# Fitting a nanobody to an Rv3235 family protein

An exposed face of β-strands is an awkward thing to grip: a binder has to cover aromatic and aliphatic side chains while satisfying the polar groups between them. This site, on an Rv3235 family protein from Bifidobacterium angulatum, poses that problem, with helices and loops at its margins. All structures and binding outcomes here are computed, and none is measured.

Target sequence: MPYHVVKISPEHLDKAHCHAMAVAACRMGILTMDVIRGKLSANGLRRAASAKVIERLQRLAFIIETRMSRDDEYKARLKYPPVMPHWLSGTFISQTCLEMCMQLSIGREIYWSNLRFEQIGCRWVCTFADIG

Starting nanobody: QVQLVESGGGLVQAGGSLRLSCAASGSISNIRSVGWYRQAPGKQRELVAVIASNGNTGYADSVEGRSTISSDNAKNTVYLQLSSLKPEDTAVYYCNALQPIPGSRFRMRQYWGQGTQVTVSS

Structure prediction before any mutation:
Amino acid sequence: MPYHVVKISPEHLDKAHCHAMAVAACRMGILTMDVIRGKLSANGLRRAASAKVIERLQRLAFIIETRMSRDDEYKARLKYPPVMPHWLSGTFISQTCLEMCMQLSIGREIYWSNLRFEQIGCRWVCTFADIG
Amino acid sequence: QVQLVESGGGLVQAGGSLRLSCAASGSISNIRSVGWYRQAPGKQRELVAVIASNGNTGYADSVEGRSTISSDNAKNTVYLQLSSLKPEDTAVYYCNALQPIPGSRFRMRQYWGQGTQVTVSS
Repeated sequence: MPYHVVKISPEHLDKAHCHAMAVAACRMGILTMDVIRGKLSANGLRRAASAKVIERLQRLAFIIETRMSRDDEYKARLKYPPVMPHWLSGTFISQTCLEMCMQLSIGREIYWSNLRFEQIGCRWVCTFADIG
Repeated sequence: QVQLVESGGGLVQAGGSLRLSCAASGSISNIRSVGWYRQAPGKQRELVAVIASNGNTGYADSVEGRSTISSDNAKNTVYLQLSSLKPEDTAVYYCNALQPIPGSRFRMRQYWGQGTQVTVSS
């Protein structure tokens, strides 16, 4: 899946680490959209995302399911085409906090996503996810 | 509606510099990002640089280290400074803006300028 890591802050110059975080962000962008559009349960993300993110995604998925149940064309545009990350940009605002933004598409529709990852213990966890 | 007007293109010798401007007008509140793309003859349009509403910037590998994107919010203008120009940088440069679609929870609208030609001679 094509994507561009356009910039991650120069304070963290380990290129392998920045690449790994870019891959994680792309995966999370795809997974959050798949949860919102009903292709994945939000609880499937409990090891990678905070409870606050999971609750937000569950609320969005409920709203979107209601819309899709009333509008088959809307459902076809949103649910079935693949999620494609186009580019992303991130900044380590501290050694343990990375903020990312990205442009995504589903079919011909363009989306904007903001994510925050925080290091908790030995793991990086998505603690903020917003789309729109 | 958002209108984008590019300027600052032209003919320049290899090794030279140019500053491109993208002036935005219309209903420009809540723009999420402004980006510069370029398209050379026979090639697909490609991303060059982007600045997001939170100030984050990003650059394609091909211009990393030789370009700077910045904004002047008082003039509603985004600049792309290119230096150490190469013949490979010859292209039409387009400004792009992303803005939420009113009434949509998630979708973005794209706006494009008409482009400005940059030609780099040896």

Numbering runs sequentially along each chain, without an antibody scheme. Every mutation is in the binder and is made on the template, the best design so far.

## 1. Position 33

S to I at position 33 is strongly disfavored by the calculation. This CDR1 serine lies against target W87 and W112, and the variant has no reliable pose. Although isoleucine could suit aromatic neighbors, there may be too little room for it.

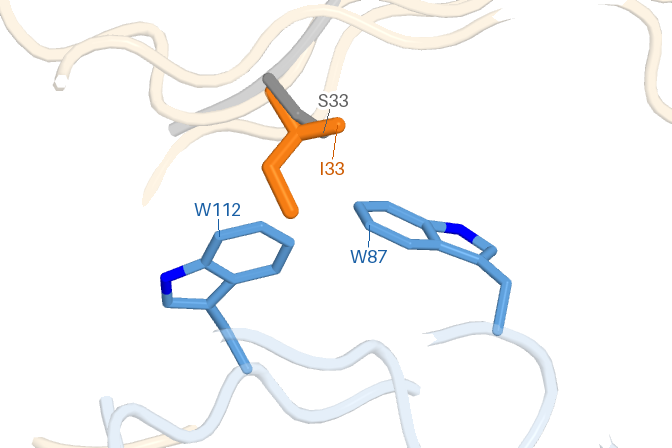
S to I at position 33, overlaid on the earlier pose, with the old side chain gray, the new one orange and target W87 and W112 blue. Throughout, dashed lines are the polar contacts of just the one model drawn; some don't hold up in repeat predictions, and the text doesn't count them.

## 2. Position 32

With R to K at position 32, predicted binding is weaker. The CDR1 arginine rests on target W112 and hydrogen-bonds to the G132 backbone, whereas the lysine variant cannot be placed with confidence. Lysine keeps the charge, so the flat, hydrogen-bonding guanidinium group probably matters.

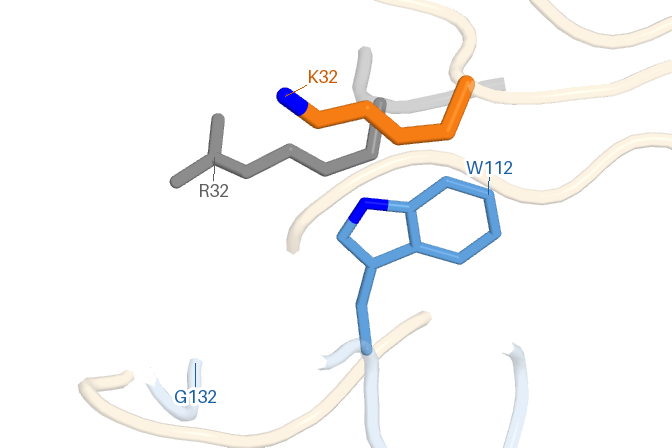
R to K at position 32, with target W112 and G132.

## 3. Position 57

T to R at position 57 is predicted to be advantageous, and this variant becomes the template. Either residue at this CDR2 position hydrogen-bonds through its backbone to target S89, so the contacts leave the gain unexplained.

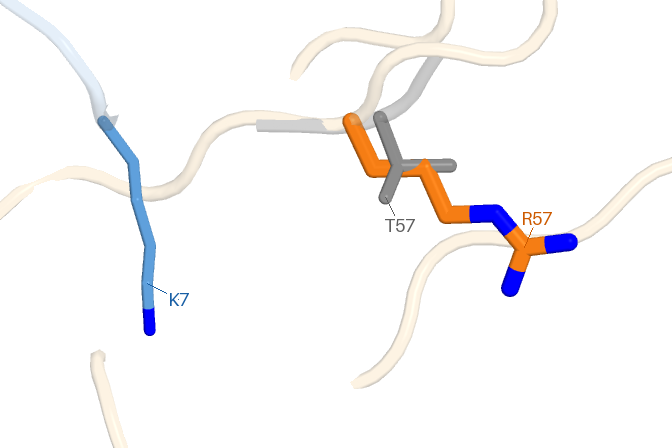
T to R at position 57, with target K7.

## 4. Positions 59 and 106

Y to V at position 59 and F to I at position 106 together increase predicted affinity, and both are carried forward. In CDR2, Y59 grazes target V6 and K7, and valine grazes only V6. In CDR3, isoleucine keeps phenylalanine's contacts with target I36, I64, Y111 and I131, trading L60 for L78. A branched chain may fit this hydrophobic pocket better, though this pair alone cannot assign credit.

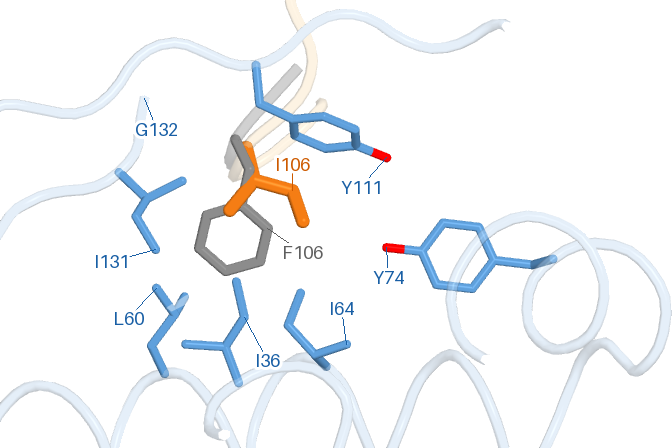
F to I at position 106, with target residues including I36, L60, I64, Y111 and I131.

## 5. Positions 59 and 98

V to T at position 59 with L to N at position 98 is predicted to be very damaging. Position 59 still just brushes target V6. In CDR3, leucine packs against target Q103 and I110, which the polar asparagine hardly reaches. Lost packing is the likelier cause, but neither mutation is tested alone.

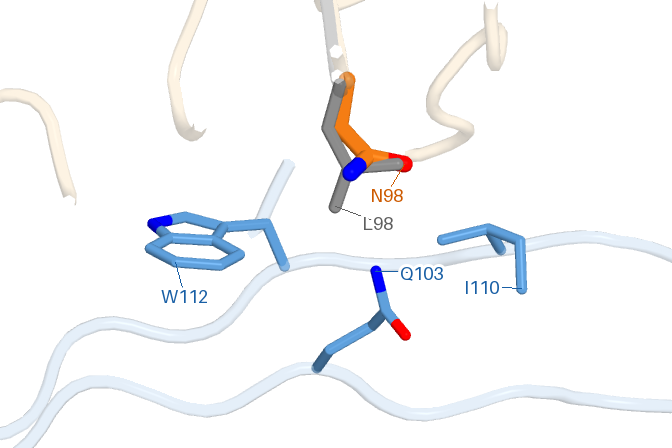
L to N at position 98, with target Q103, I110 and W112.

## 6. Positions 52, 101 and 107

For A to I at position 52, I to P at position 101 and R to A at position 107, predicted binding is much stronger. All three enter the template.

In CDR2, A52 meets only target W112, while isoleucine also reaches W87 and C101, plausibly filling a hydrophobic gap. In CDR3, I101 has no steady contact and proline skims target G132. A107 still lies against target E109 and Y111, giving up arginine's salt bridge to E109 but also its possible repulsion from target R67.

Elsewhere, binder L47 gains target H4, and binder N56 exchanges a hydrogen bond to the S89 backbone for bonds to that side chain and the G90 backbone. Binder I106 and Q110 lose target I36 and I110, respectively. The credit belongs to the set.

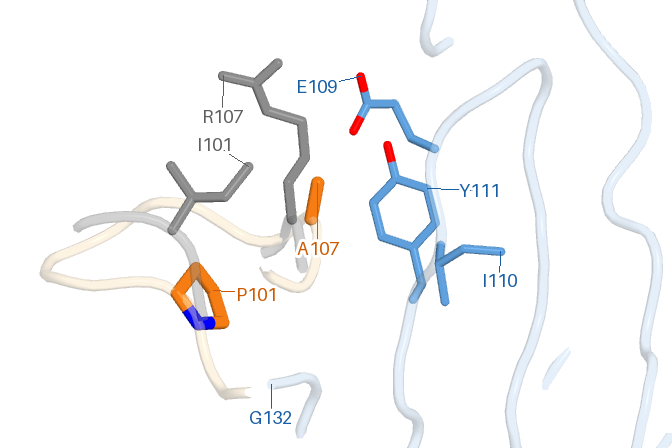
R to A at position 107 and I to P at position 101, with target E109, I110, Y111 and G132.

## 7. Positions 33 and 59

Predicted affinity decreases sharply with S to N at position 33 and V to Q at position 59. No dependable pose remains. In the template, S33 sits against the two target tryptophans and the V59 backbone hydrogen-bonds to target H4. Crowding at 33 would agree with variant 1, although glutamine may contribute.

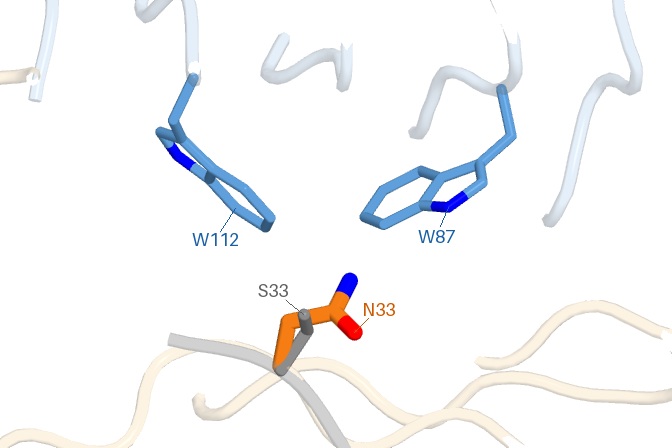
S to N at position 33, overlaid on the earlier pose, with target W87 and W112.

## 8. Positions 57 and 58

The calculation disfavors R to Y at position 57 with G to Q at position 58. R57 by now only grazes target V6 and K7, and tyrosine grazes K7. Where G58 brushes target V6, glutamine packs against V5 and K7 and hydrogen-bonds to the L88 backbone.

However, binder L47, V50 and N56 lose contacts with target H4, V6 and G90, respectively, and binder R105 approaches the like-charged target R67. The new contacts seem to come at the expense of established ones.

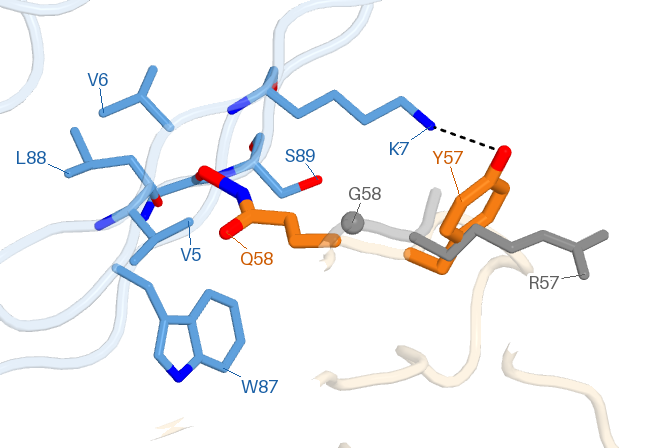
G to Q at position 58 and R to Y at position 57, with target residues including V5, V6, K7 and L88.

## 9. Position 52

I to F at position 52 decreases predicted affinity. The ring keeps target W87 and W112 and adds V6 and S89, but loses C101. Binder Q110 regains target I110, while binder S33, L47 and V50 lose target W87, H4 and V6, respectively. Phenylalanine appears bulky enough to displace its neighbors.

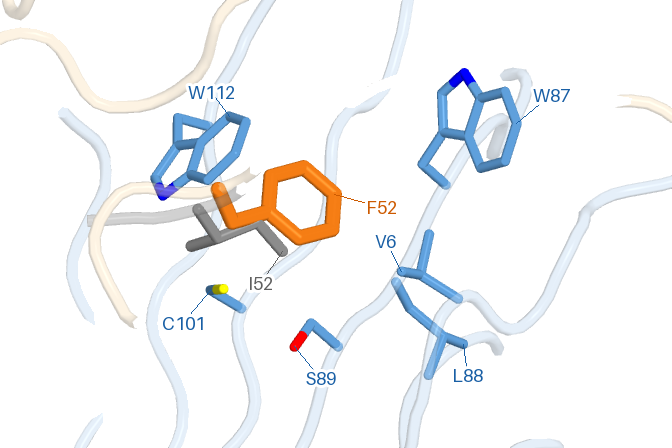
I to F at position 52, with target residues including V6, W87, S89, C101 and W112.

## 10. Positions 58 and 108

G to K at position 58 plus M to F at position 108 is heavily disfavored by the calculation, and the pose becomes uncertain. In the template's CDR3, M108 makes a backbone-to-backbone hydrogen bond with target I110 and packs against I110, Y111, W112 and G132. A rigid ring may not follow that surface, or lysine may crowd target V6, which G58 grazes.

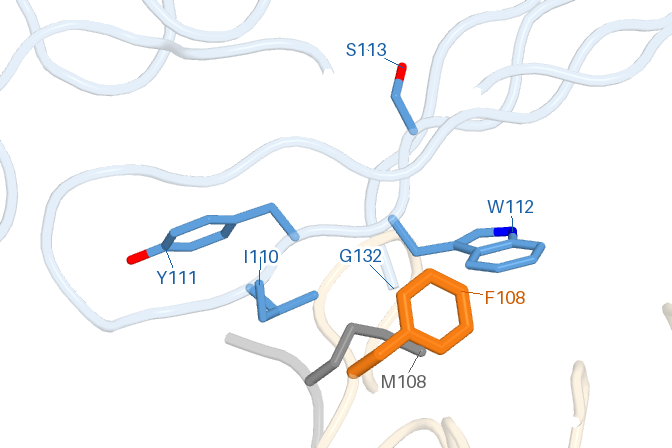
M to F at position 108, overlaid on the earlier pose, with target residues including I110, Y111, W112 and G132.

## 11. Positions 32, 33 and 105

With R to V at position 32, S to R at position 33 and R to G at position 105, predicted binding is far weaker. V32 keeps target W112 but cannot supply arginine's hydrogen bond to G132. R33 retains both tryptophans and bonds to target Q103, while G105 in CDR3 loses a glancing contact with target R67. The pose shifts, costing both target H4 contacts and the G90 bond, perhaps to accommodate the long side chain at 33.

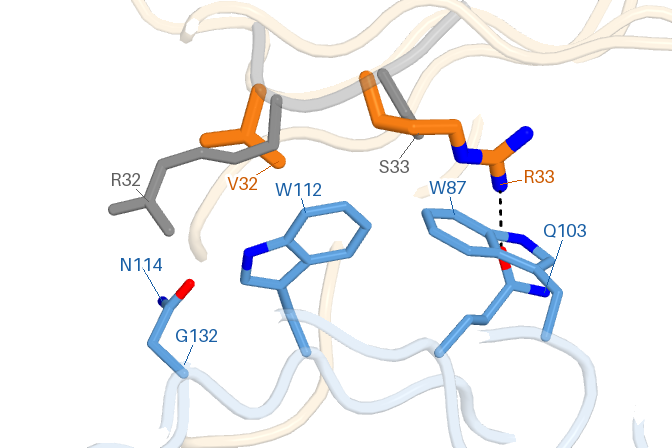
S to R at position 33 and R to V at position 32, with target residues including W87, Q103, W112 and G132.

## 12. Positions 56 and 107

N to T at position 56 with A to F at position 107 is predicted to be severely damaging. No trustworthy pose emerges. The template's N56 lies against target K7 and hydrogen-bonds to S89, T91 and the G90 backbone, a network that the shorter threonine probably cannot span. Phenylalanine may also fit poorly where alanine meets target E109 and Y111.

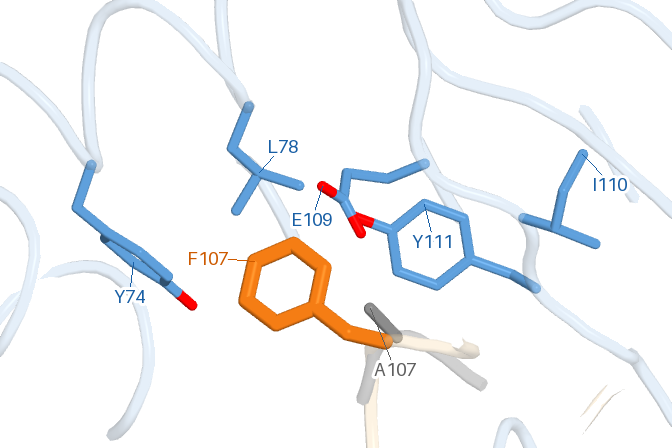
A to F at position 107, with target residues including E109, I110 and Y111.

## 13. Positions 106 and 107

Predicted affinity decreases greatly for I to V at position 106 and A to T at position 107. Valine keeps target Y111 and I131 but no longer reaches I64, and threonine keeps target E109 but loses Y111. Binder I52 also loses target C101. An underfilled pocket is one plausible cause.

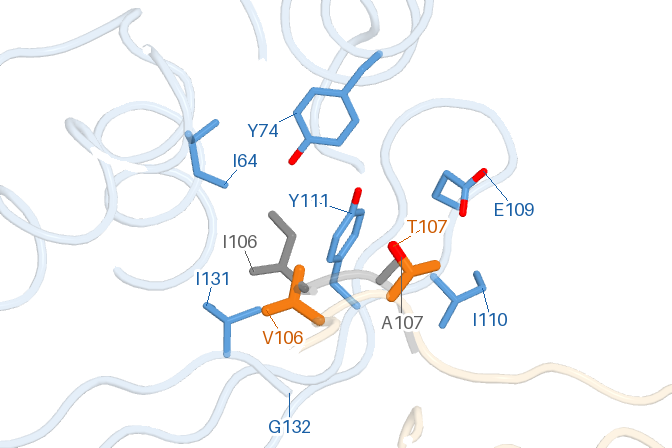
I to V at position 106 and A to T at position 107, with target residues including I64, E109, Y111 and I131.

## 14. Positions 100, 101 and 108

The calculation strongly disfavors P to F at position 100, P to L at position 101 and M to I at position 108 in combination. The variant has no credible pose. Both prolines only skim target G132, but they may hold CDR3 in shape, and branched isoleucine may not reproduce methionine's broad packing.

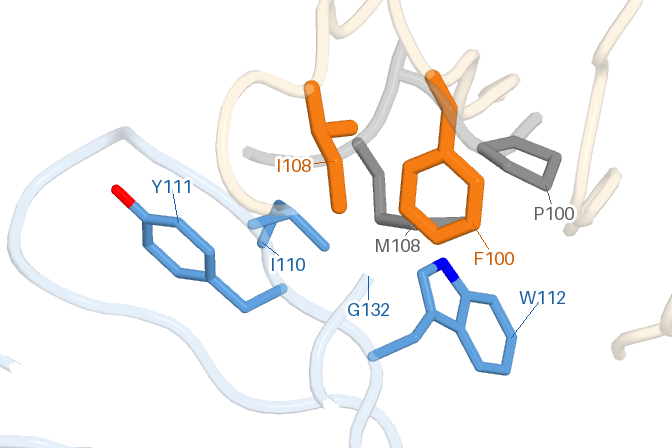
M to I at position 108 and P to F at position 100, with target I110, Y111, W112 and G132.

## 15. Position 106

Restoring the original residue, I to F at position 106, makes predicted binding weaker. The ring keeps target I64, Y111 and I131 and adds L60. Binder I52 gains target V6, and binder Q110 gains target I110 and a hydrogen bond to the R108 backbone. These added contacts do not explain the decline, but the single mutation shows a preference for isoleucine in this template.

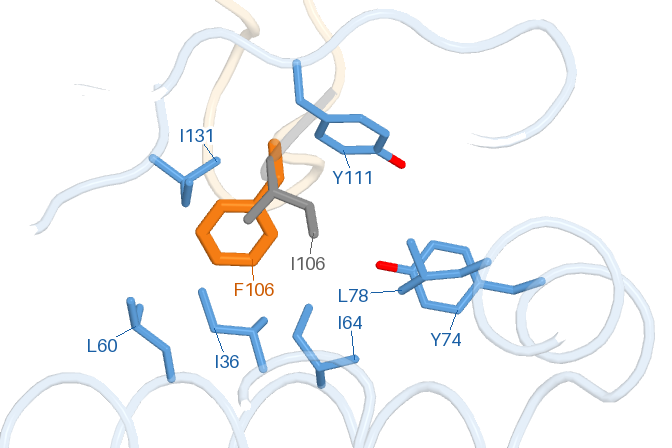
I to F at position 106, with target residues including L60, I64, Y111 and I131.

## 16. Positions 50, 58 and 101

V to I at position 50, G to S at position 58 and P to S at position 101 are together predicted to be highly damaging. In CDR2, I50 keeps target W87 but loses valine's contact with V6, and S58 grazes target V5 instead of V6. S101 loses proline's light touch on target G132. The binder's V59 bond to target H4 and its A107 contact with target E109 also disappear, suggesting that small changes disturb the wider fit.

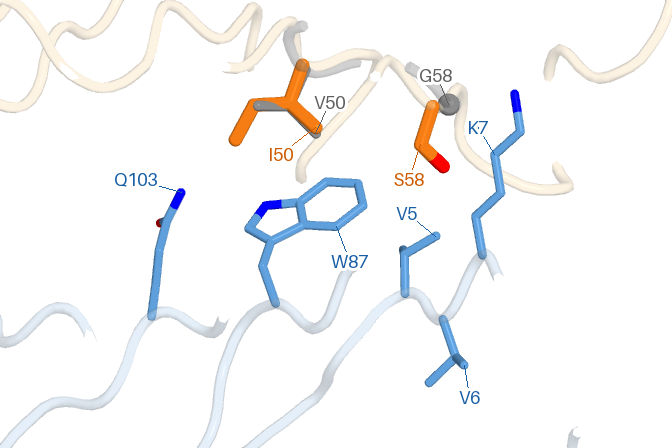
V to I at position 50 and G to S at position 58, with target residues including V5, V6 and W87.

## What the predictions favor

The best design is variant 6, with predicted binding much stronger than at the start and a confidently modelled interface. It carries I52, R57, V59, P101, I106 and A107.

Final nanobody: QVQLVESGGGLVQAGGSLRLSCAASGSISNIRSVGWYRQAPGKQRELVAVIISNGNRGVADSVEGRSTISSDNAKNTVYLQLSSLKPEDTAVYYCNALQPPPGSRIAMRQYWGQGTQVTVSS

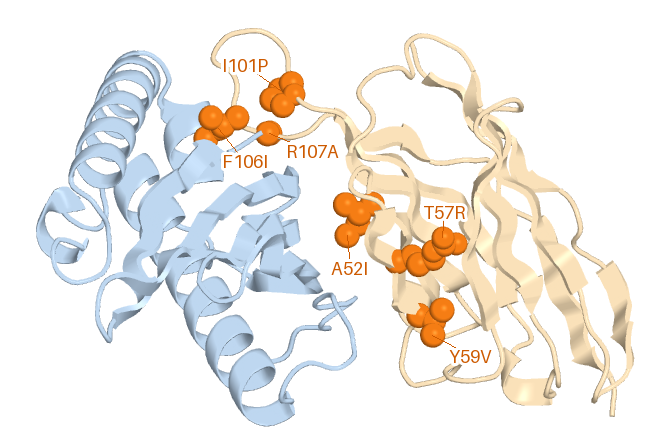
The final complex, with the target pale blue, the binder pale orange and side chains that differ from the start as orange spheres.

The predictions favor closely fitted cover for target W87 and W112: a small serine at binder position 33 and aliphatic side chains at 47, 50, 52 and 98. Isoleucine is preferred over phenylalanine both at 52 and at 106, which faces target I64, Y111 and I131. Beside it, the model keeps a small A107 and a flexible M108 whose backbone pairs with target I110.

The polar anchors are binder R32, bonded to target G132, and binder N56, bonded to target S89, G90 and T91, with the binder's V59 backbone holding target H4.

The calculations argue against lysine at 32, larger residues at 33 and phenylalanine at 52 or 106. On weaker evidence from combined mutations, they also discourage shortening I106, making L98 polar, and replacing N56, G58, M108 or the CDR3 prolines. Added contacts alone are a poor guide to predicted affinity at this site.